Designing a minibinder for an AraC family transcriptional regulator

Target sequence: MPGSIDKAPRHDEATGWSSTAISYQRGEADPPHHHVEGQLLFATRGVMLVQTESDRWVIPPQRALWLPPLHIHSYHLLSQTDLRAIYFSSSLIAECTSFTKSQQVHVITATPLVKELIAGLFSEEYARPSQRKIALLLLEILSEAPPLTMALPMPNDERLFSAARSLLVNQRWEASLSELAFMSAMSERTFSRLFMKDTGFSFRTWKQRARICASLDLLANGVPIKQVAYQLGFSCPAAFTAAFRCILGATPRDYVP

Starting minibinder, 91 residues: MNVRIQIPDRKGRRVLRLEFTSDGEVEVYYYIKDKDGKPVLKSSFIIDTETGKIRPNEETGEPVRKSHVKAALKVLLEFGYKKLVRRVLAS

The two are predicted to dock like this:
Amino acid sequence: MPGSIDKAPRHDEATGWSSTAISYQRGEADPPHHHVEGQLLFATRGVMLVQTESDRWVIPPQRALWLPPLHIHSYHLLSQTDLRAIYFSSSLIAECTSFTKSQQVHVITATPLVKELIAGLFSEEYARPSQRKIALLLLEILSEAPPLTMALPMPNDERLFSAARSLLVNQRWEASLSELAFMSAMSERTFSRLFMKDTGFSFRTWKQRARICASLDLLANGVPIKQVAYQLGFSCPAAFTAAFRCILGATPRDYVP
Amino acid sequence: MNVRIQIPDRKGRRVLRLEFTSDGEVEVYYYIKDKDGKPVLKSSFIIDTETGKIRPNEETGEPVRKSHVKAALKVLLEFGYKKLVRRVLAS
């Protein structure tokens, strides 16, 4: 049943929003579906393969994904994932007139402020009027966020996609271009050309970004920075920190819980 | 109230779902997955958030089970519902 629609609203009609926390095991999936609500999707830990009609991304933890009303989406959880979803009615979204990109899928950094605002929508400490203002502030922050680059693009070609997915799922950081080309039933030259065309990165650069993406999950699970570096195949912690800063503009310590 | 929390145990076989209603109640559903992975409801109860009192969810016909109440309180604590847990324990 591709792209099924939920007939009952997921939001509370009195407030215009709702919040859901779901934990998934590694390998679980949420099948393709859509709903009338816009959705802010965030994982406190876990790596998600998210697919929309036109695109596939790997979303690490500490990133929030905006899914517009009625956009078909699905997820596969590449690791154990603690998911948080905030649903917004179209009328509540419309109250945020500055949110002109509300019909576009996009990703933002889950800053400490964003994370606390999301947590506030699960808290008994705030009355409903305050929680409604929190929901509206989240929408405003979404409208102001610069386009984010740390969603890992996946290949469009199905053979390349299967090879890239296998690398991520099995954490095969030593895998060479030759090995992936072989798995894809392609020459190395063909693999390199299509990989660049589909993802915008060379396989080497893409793999570096994939390792940094995976590091976010390890850090979210409390793995010490030194161990993260060696688990991901960096020669030393300094090499990891340099790559991390280059790609994310921040240090690994900034992502430690 | 418009919060839903759905948490499996570590092995994923047992699933606890909490739904906060607009009536100031938490509806609790405790499932155990069968060998095909299908969730089977084993317990359901309602917590009054103002008093902490627990009653069976009569719409389900399932009993209140003490161990499942404890599981629900543990999840509530993890999400910061300390006052509610205190009221339940005082009841």
């Amino acid at each position: 049943m591709p792209g099924s629609i939920d007939k009952a609203p997921r939001h509370d009609e009195a407030t215009g929003w709702s919040s859901t926390a779901i934990s998934y095991q590694r390998g679980e999936a949420d099948p393709p579906h859509h709903h009338v609500e816009g959705q802010l999707l965030f994982a406190t830990r876990g790596v998600m393969l998210v697919q929309t009609e036109s695109d596939r991304w790997v979303i690490p933890p500490q990133r929030a994904l905006w899914l517009p009303p009625l956009h078909i989406h699905s997820y596969h959880l590449l690791s154990q994932t603690d998911l948080r979803a905030i649903y917004f009615s179209s009328s509540l979204i419309a109250e945020c007139t500055s949110f002109t990109k509300s019909q576009q899928v996009h990703v933002i950094t889950a800053t400490p402020l964003v994370k606390e605002l999301i947590a506030g929508l699960f808290s008994e400490e705030y009355a409903r009027p305050s929680q409604r203002k929190i929901a509206l502030l989240l929408l405003e922050i979404l409208s102001e966020a610069p386009p984010l680059t740390m969603a890992l693009p996946m290949p469009n070609d199905e053979r390349l996609f299967s090879a890239a997915r296998s690398l991520l799922v099995n954490q095969r950081w030593e895998a060479s271009l030759s090995e992936l080309a072989f798995m894809s039933a392609m020459s190395e030259r063909t693999f390199s050309r299509l990989f660049m065309k589909d993802t915008g990165f060379s396989f080497r650069t893409w793999k570096q970004r994939a390792r940094i993406c995976a590091s976010l999950d390890l850090l979210a699970n409390g793995v010490p920075i030194k161990q993260v570096a060696y688990q991901l195949g960096f020669s030393c912690p300094a090499a990891f920190t340099a790559a991390f800063r280059c790609i994310l503009g921040a240090t690994p310590r900034d992502y430690v819980p | 109230m418009n919060v839903r929390i759905q948490i499996p145990d570590r092995k994923g076989r047992r699933v606890l779902r909490l739904e906060f209603t607009s009536d100031g109640e938490v509806e609790v559903y405790y499932y155990i997955k069968d060998k095909d992975g299908k969730p089977v409801l084993k317990s359901s109860f309602i917590i009054d958030t103002e008093t902490g009192k627990i009653r069976p969810n009569e719409e389900t016909g399932e009993p209140v089970r003490k161990s499942h109440v404890k599981a629900a309180l543990k999840v509530l604590l993890e999400f910061g519902y300390k006052k509610l847990v205190r009221r339940v324990l005082a009841s």

The site includes a target strand running from W17 to S23, neighboring loop residues such as D12 and Q25, and a helix and loop spanning E116 to E125. The binder's first strand pairs with the target strand, while binder residues 79 to 83 lie near target F122, S123 and E124.

All structures here, and the effect of every sequence change, are computed rather than measured. Each design mutates the incumbent, meaning the best binder so far.

1. Q: What does L84Q do? A: The design is predicted to bind far worse. L84, in the binder's second helix, only grazes target E124, yet glutamine leaves no reliable pose. So little contact cannot explain the loss; the leucine may support the binder's own fold.

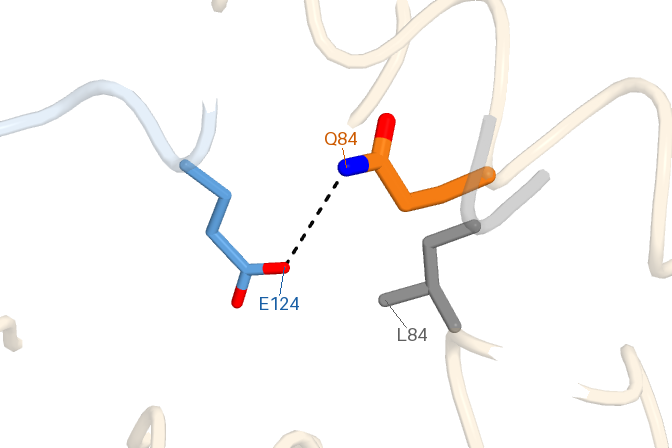
Binder mutation L84Q near target E124, with the old side chain gray, the new one orange and target residues blue. Here and below, any dashes link polar atoms that lie close in one sampled model; the text goes by what most predictions agree on, which may be fewer bonds.

2. Q: How does N2K fare? A: Predicted binding is better, and this becomes the incumbent. In the first strand, asparagine packed on target D12 and W17 and hydrogen-bonded to T15 and the W17 backbone. Lysine keeps only the D12 packing and the backbone pairing with target S19. Elsewhere, binder S22 gains a hydrogen bond to D12, and binder Y81 stops packing on target F122. A positive charge may suit the acidic surroundings, though the contacts give no clear reason.

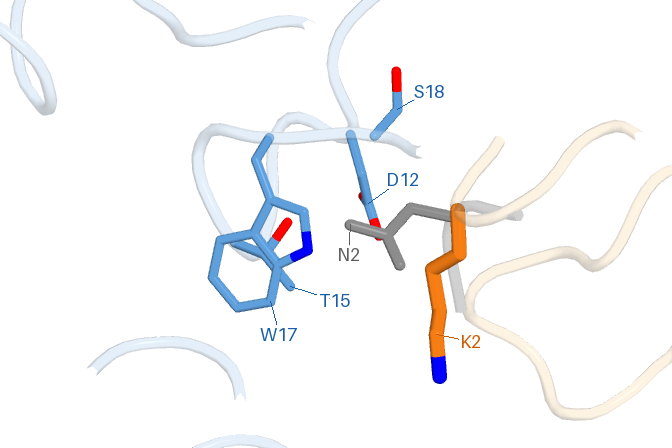
N2K with target D12, T15, W17 and S18.

3. Q: What follows from Q6K? A: This design is predicted to bind worse. Like glutamine, lysine pairs its backbone with target A21 and S23 and packs on I22. Binder R4 even gains hydrogen bonds to the target, so the contacts do not account for the decline.

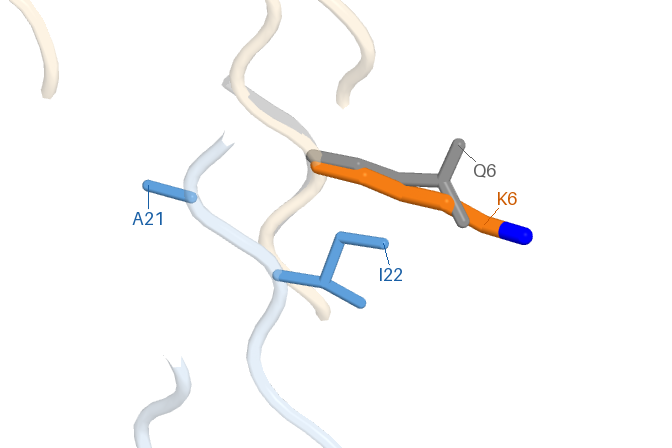
Q6K beside target A21 and I22.

4. Q: What about M1S+R4F? A: The pair is predicted to bind worse. Binder M1 only brushed the target, whereas serine packs on target W17. Phenylalanine retains R4's pairing with target S19 and A21 and its packing on T20, adding P9 and I22. However, the binder shifts, losing hydrogen bonds to target D12 and Q25 and a salt bridge between its K83 and target E125. Those losses may outweigh the new packing, but neither mutation can be blamed alone.

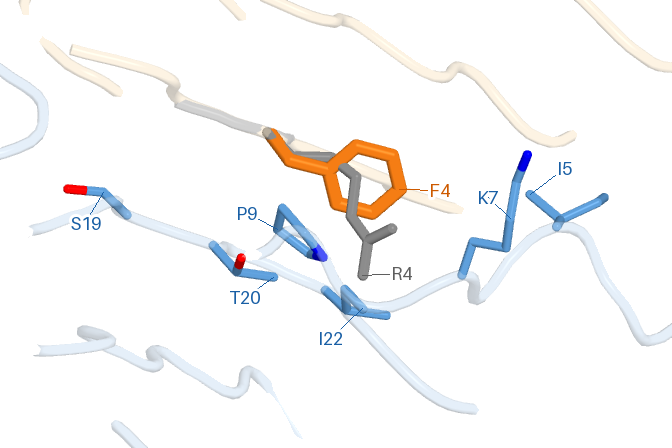
R4F among target I5, K7, P9, S19, T20 and I22.

5. Q: What is the effect of F79L? A: Predicted binding is far worse. F79, in the binder's first helix, packs on target A21 and R84; with leucine, the model finds no dependable placement. A broad aromatic ring probably covers this surface in a way the smaller, branched side chain cannot.

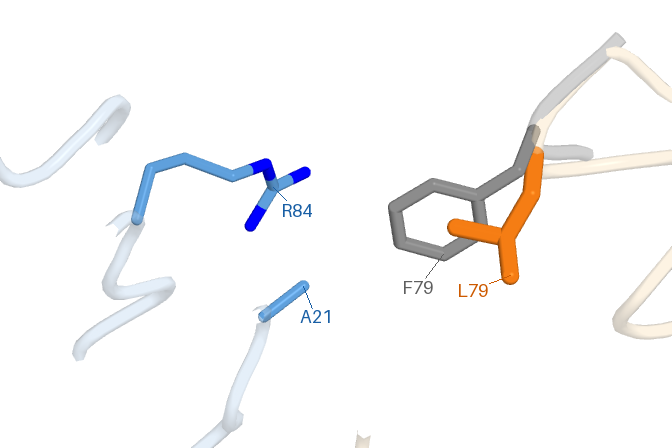
F79L overlaid on the incumbent's pose, with target A21 and R84.

6. Q: How does S22P compare? A: It is predicted to bind about as well, and the incumbent stays. This binder loop serine hydrogen-bonds to target D12, which proline merely brushes. The bond appears dispensable.

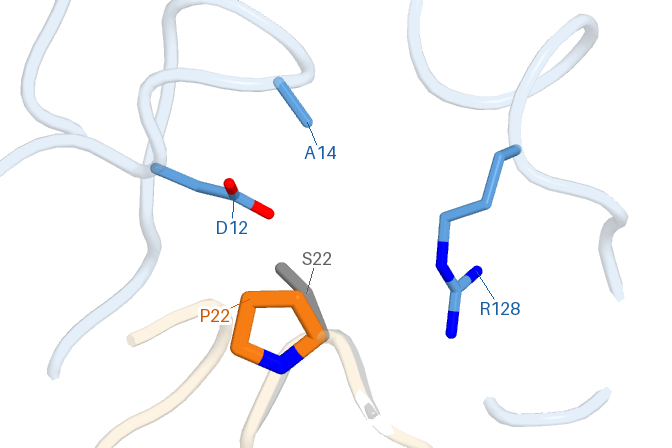
S22P near target D12, A14 and R128.

7. Q: What happens with Q6M? A: The design is predicted to bind far worse. Glutamine paired with the target strand and lay against I22, but methionine yields no trustworthy pose. The two are similar in length, so glutamine's polar tip may matter.

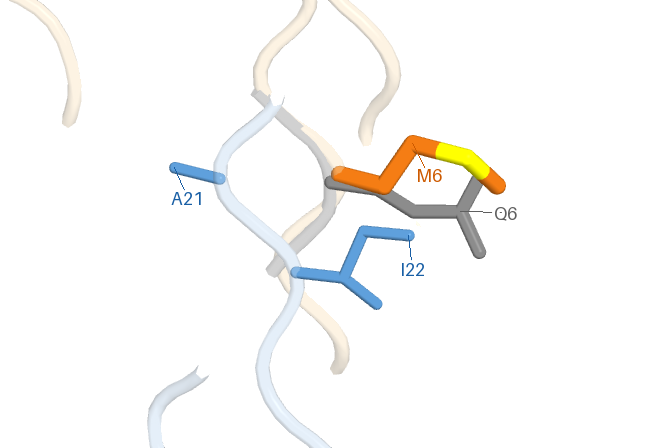
Q6M with target A21 and I22.

8. Q: Where does L84F lead? A: To far worse predicted binding. Leucine's light touch on target E124 gives way to an uncertain pose. Since both a polar residue and a larger hydrophobic one do poorly, the position may depend on leucine's particular fit within the binder.

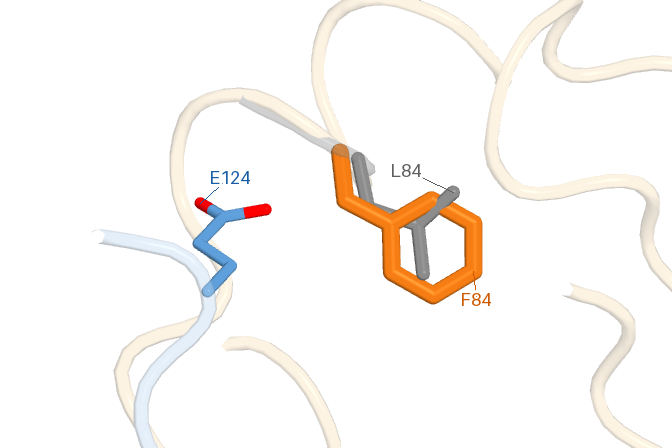
L84F overlaid on the incumbent's pose, near target E124.

9. Q: What does R4I+Y81M do? A: Together they are predicted to bind far worse. Isoleucine preserves R4's strand pairing and its packing on target T20. In the binder's loop, Y81 hydrogen-bonded to the target F122 backbone and packed on E124, while methionine scarcely reaches either. Binder K82 and K83 also lose contacts with target E124 and E125, although binder I5 and F79 gain packing. The loosened loop is a plausible cause, but the mutations are not tested separately.

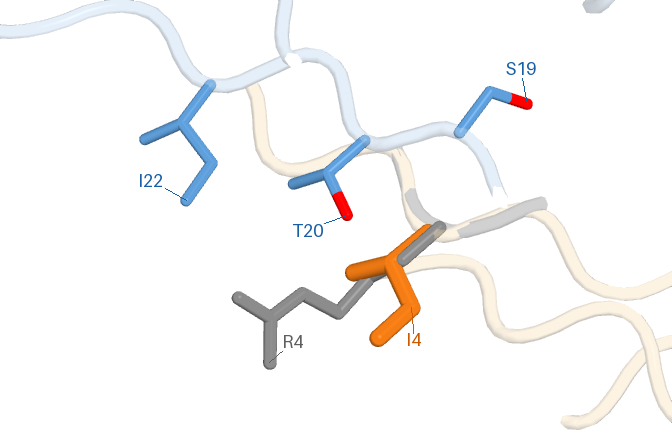
R4I beside target S19, T20 and I22.

10. Q: And Q6A? A: Alanine is predicted to bind far worse. It cannot reach across target I22 as glutamine does, and no convincing pose emerges. Of the replacements tried here, lysine costs least, suggesting that a long side chain with a polar end is preferred, ideally glutamine.

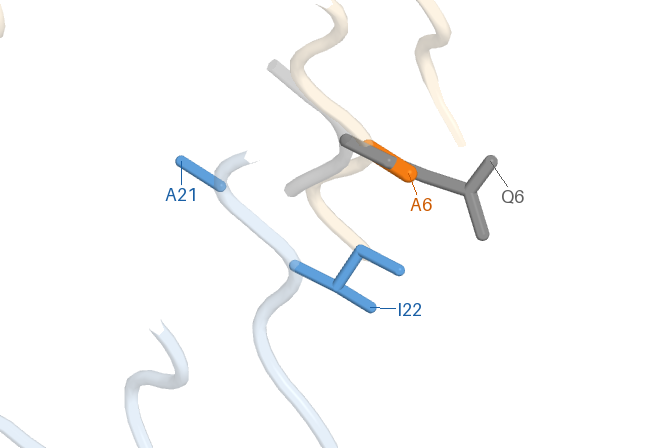
Q6A next to target A21 and I22.

11. Q: How does Y81N fare? A: It is predicted to bind better and takes over as incumbent, carrying N2K along. Asparagine keeps tyrosine's hydrogen bond to the target F122 backbone, adds one to the E124 backbone and packs on S123. Binder K82 and K83 give up backbone bonds to E124, while at the binder's N-terminus M1 bonds to target D12 and K2 packs on T15 and W17. A compact amide seems well suited to the exposed backbone of this target loop.

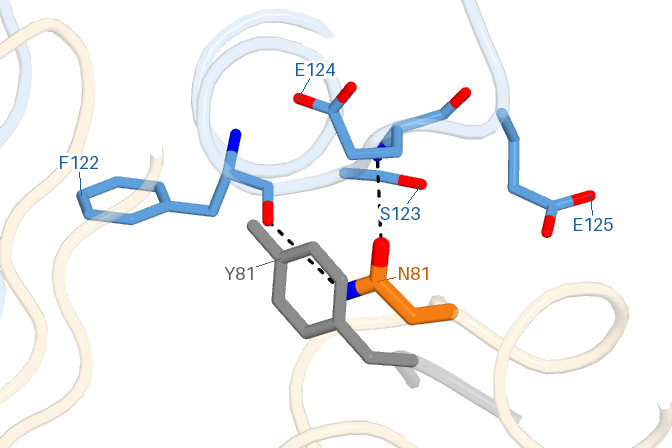
Y81N with target F122, S123, E124 and E125.

12. Q: What comes of P8S+G80R? A: Predicted binding is better, and both mutations join the incumbent. In the first strand, P8 only packed on target S23. Serine, which has the backbone NH that proline lacks, bonds to S23 through its backbone and to S23 and Q25 through its side chain. In the loop, arginine keeps G80's backbone bond to target S123, and adds a salt bridge with E116 and packing on A119. Either change could supply the gain.

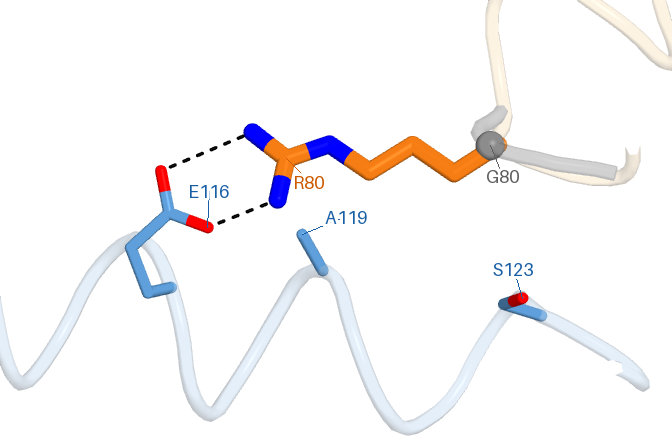
G80R with target E116, A119 and S123.

13. Q: What does K2R do? A: Predicted binding stays about level, so lysine remains. By now K2 packs on target W17, pairs with S19 and forms a salt bridge with E124. Arginine does the same and also reaches target D12, R128 and Q131. Its closeness to the like charge of R128 may offset these additions.

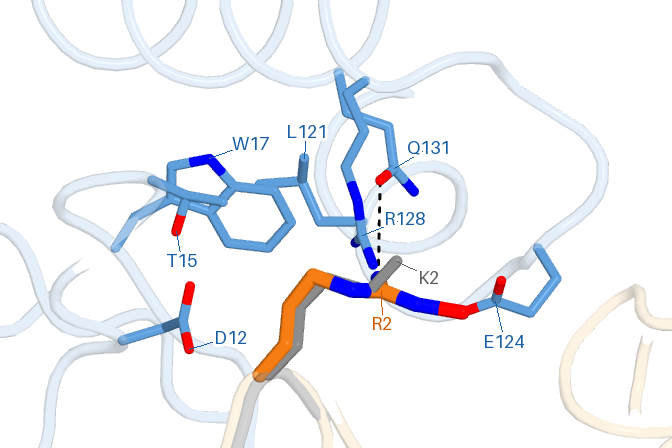
K2R among target D12, T15, W17, L121, E124, R128 and Q131.

14. Q: How does S8R compare? A: The design is predicted to bind much the same, and serine is kept. Arginine holds the backbone bond to target S23 but trades the side-chain bonds to S23 and Q25 for a salt bridge with target E28. The position seems open to different polar partners.

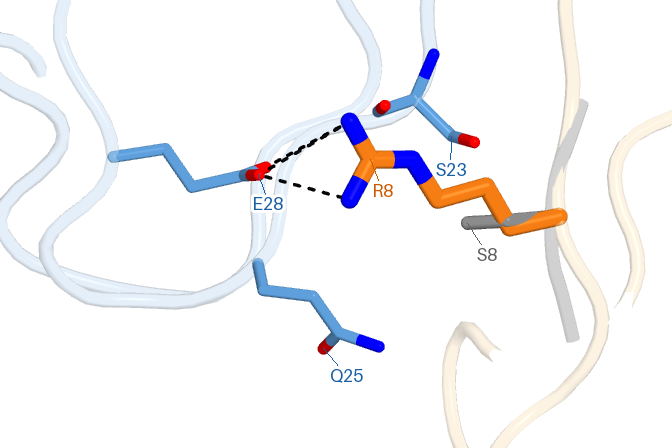
S8R with target S23, Q25 and E28.

15. Q: What about R4E+F79P? A: This combination is predicted to bind far worse, with no reliable pose. R4 paired with the target strand, and F79 packed on target A21, R84 and F122. Proline removes the ring and may disrupt the binder's helix, which fits the result for F79L. The charge reversal at position 4 cannot be judged separately.

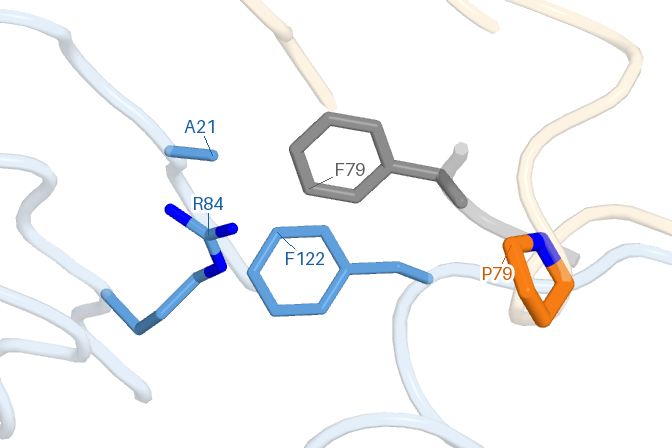
F79P overlaid on the incumbent's pose, with target A21, R84 and F122.

16. Q: What is the effect of R10T? A: Predicted binding is essentially unchanged, and the incumbent stands. At this binder loop position, arginine and threonine alike only skim target Q25 and Q80, so there appears to be little to gain or lose.

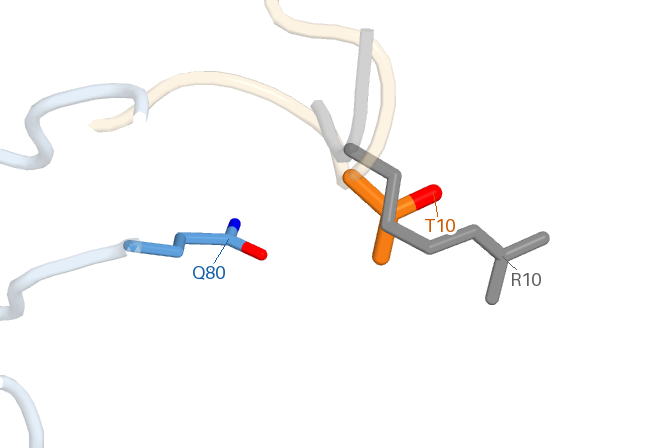
R10T near target Q80.

The best design overall is design 12, which carries N2K+P8S+G80R+Y81N and is predicted to bind far better than the start, with a confidently modelled interface.

Its sequence: MKVRIQISDRKGRRVLRLEFTSDGEVEVYYYIKDKDGKPVLKSSFIIDTETGKIRPNEETGEPVRKSHVKAALKVLLEFRNKKLVRRVLAS

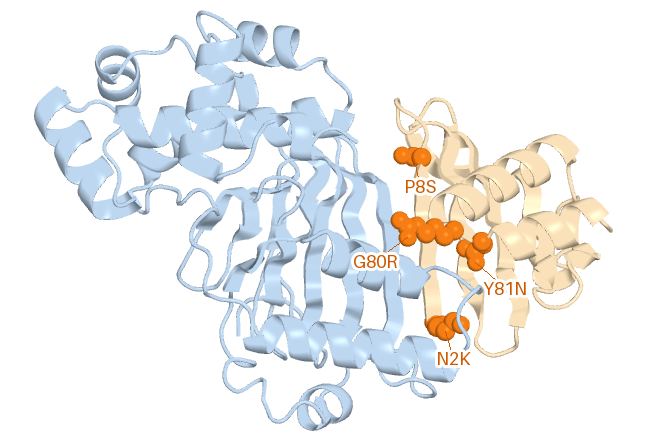
The whole final complex, with the target pale blue, the binder pale orange and side chains that differ from the start as orange spheres.

For this target, the predictions favor a binder strand whose positions 2, 4 and 6 pair with target S19, A21 and S23, with hydrophobic V3 and I5 against target F122. They favor lysine or arginine at position 2, near target E124, and glutamine at 6. Serine and arginine serve equally at 8. Arginine is the cautious choice at 4, where replacements were tried only in combination.

In the binder's other contact region, the predictions favor phenylalanine at 79 against target A21, R84 and F122, and asparagine at 81 to hydrogen-bond the target loop's backbone. Arginine at 80, facing target E116, is supported only together with P8S. Binder positions 10 and 22 tolerate the changes tried. The predictions argue against replacing Q6, removing the ring of F79, or altering L84, however little that leucine touches the target.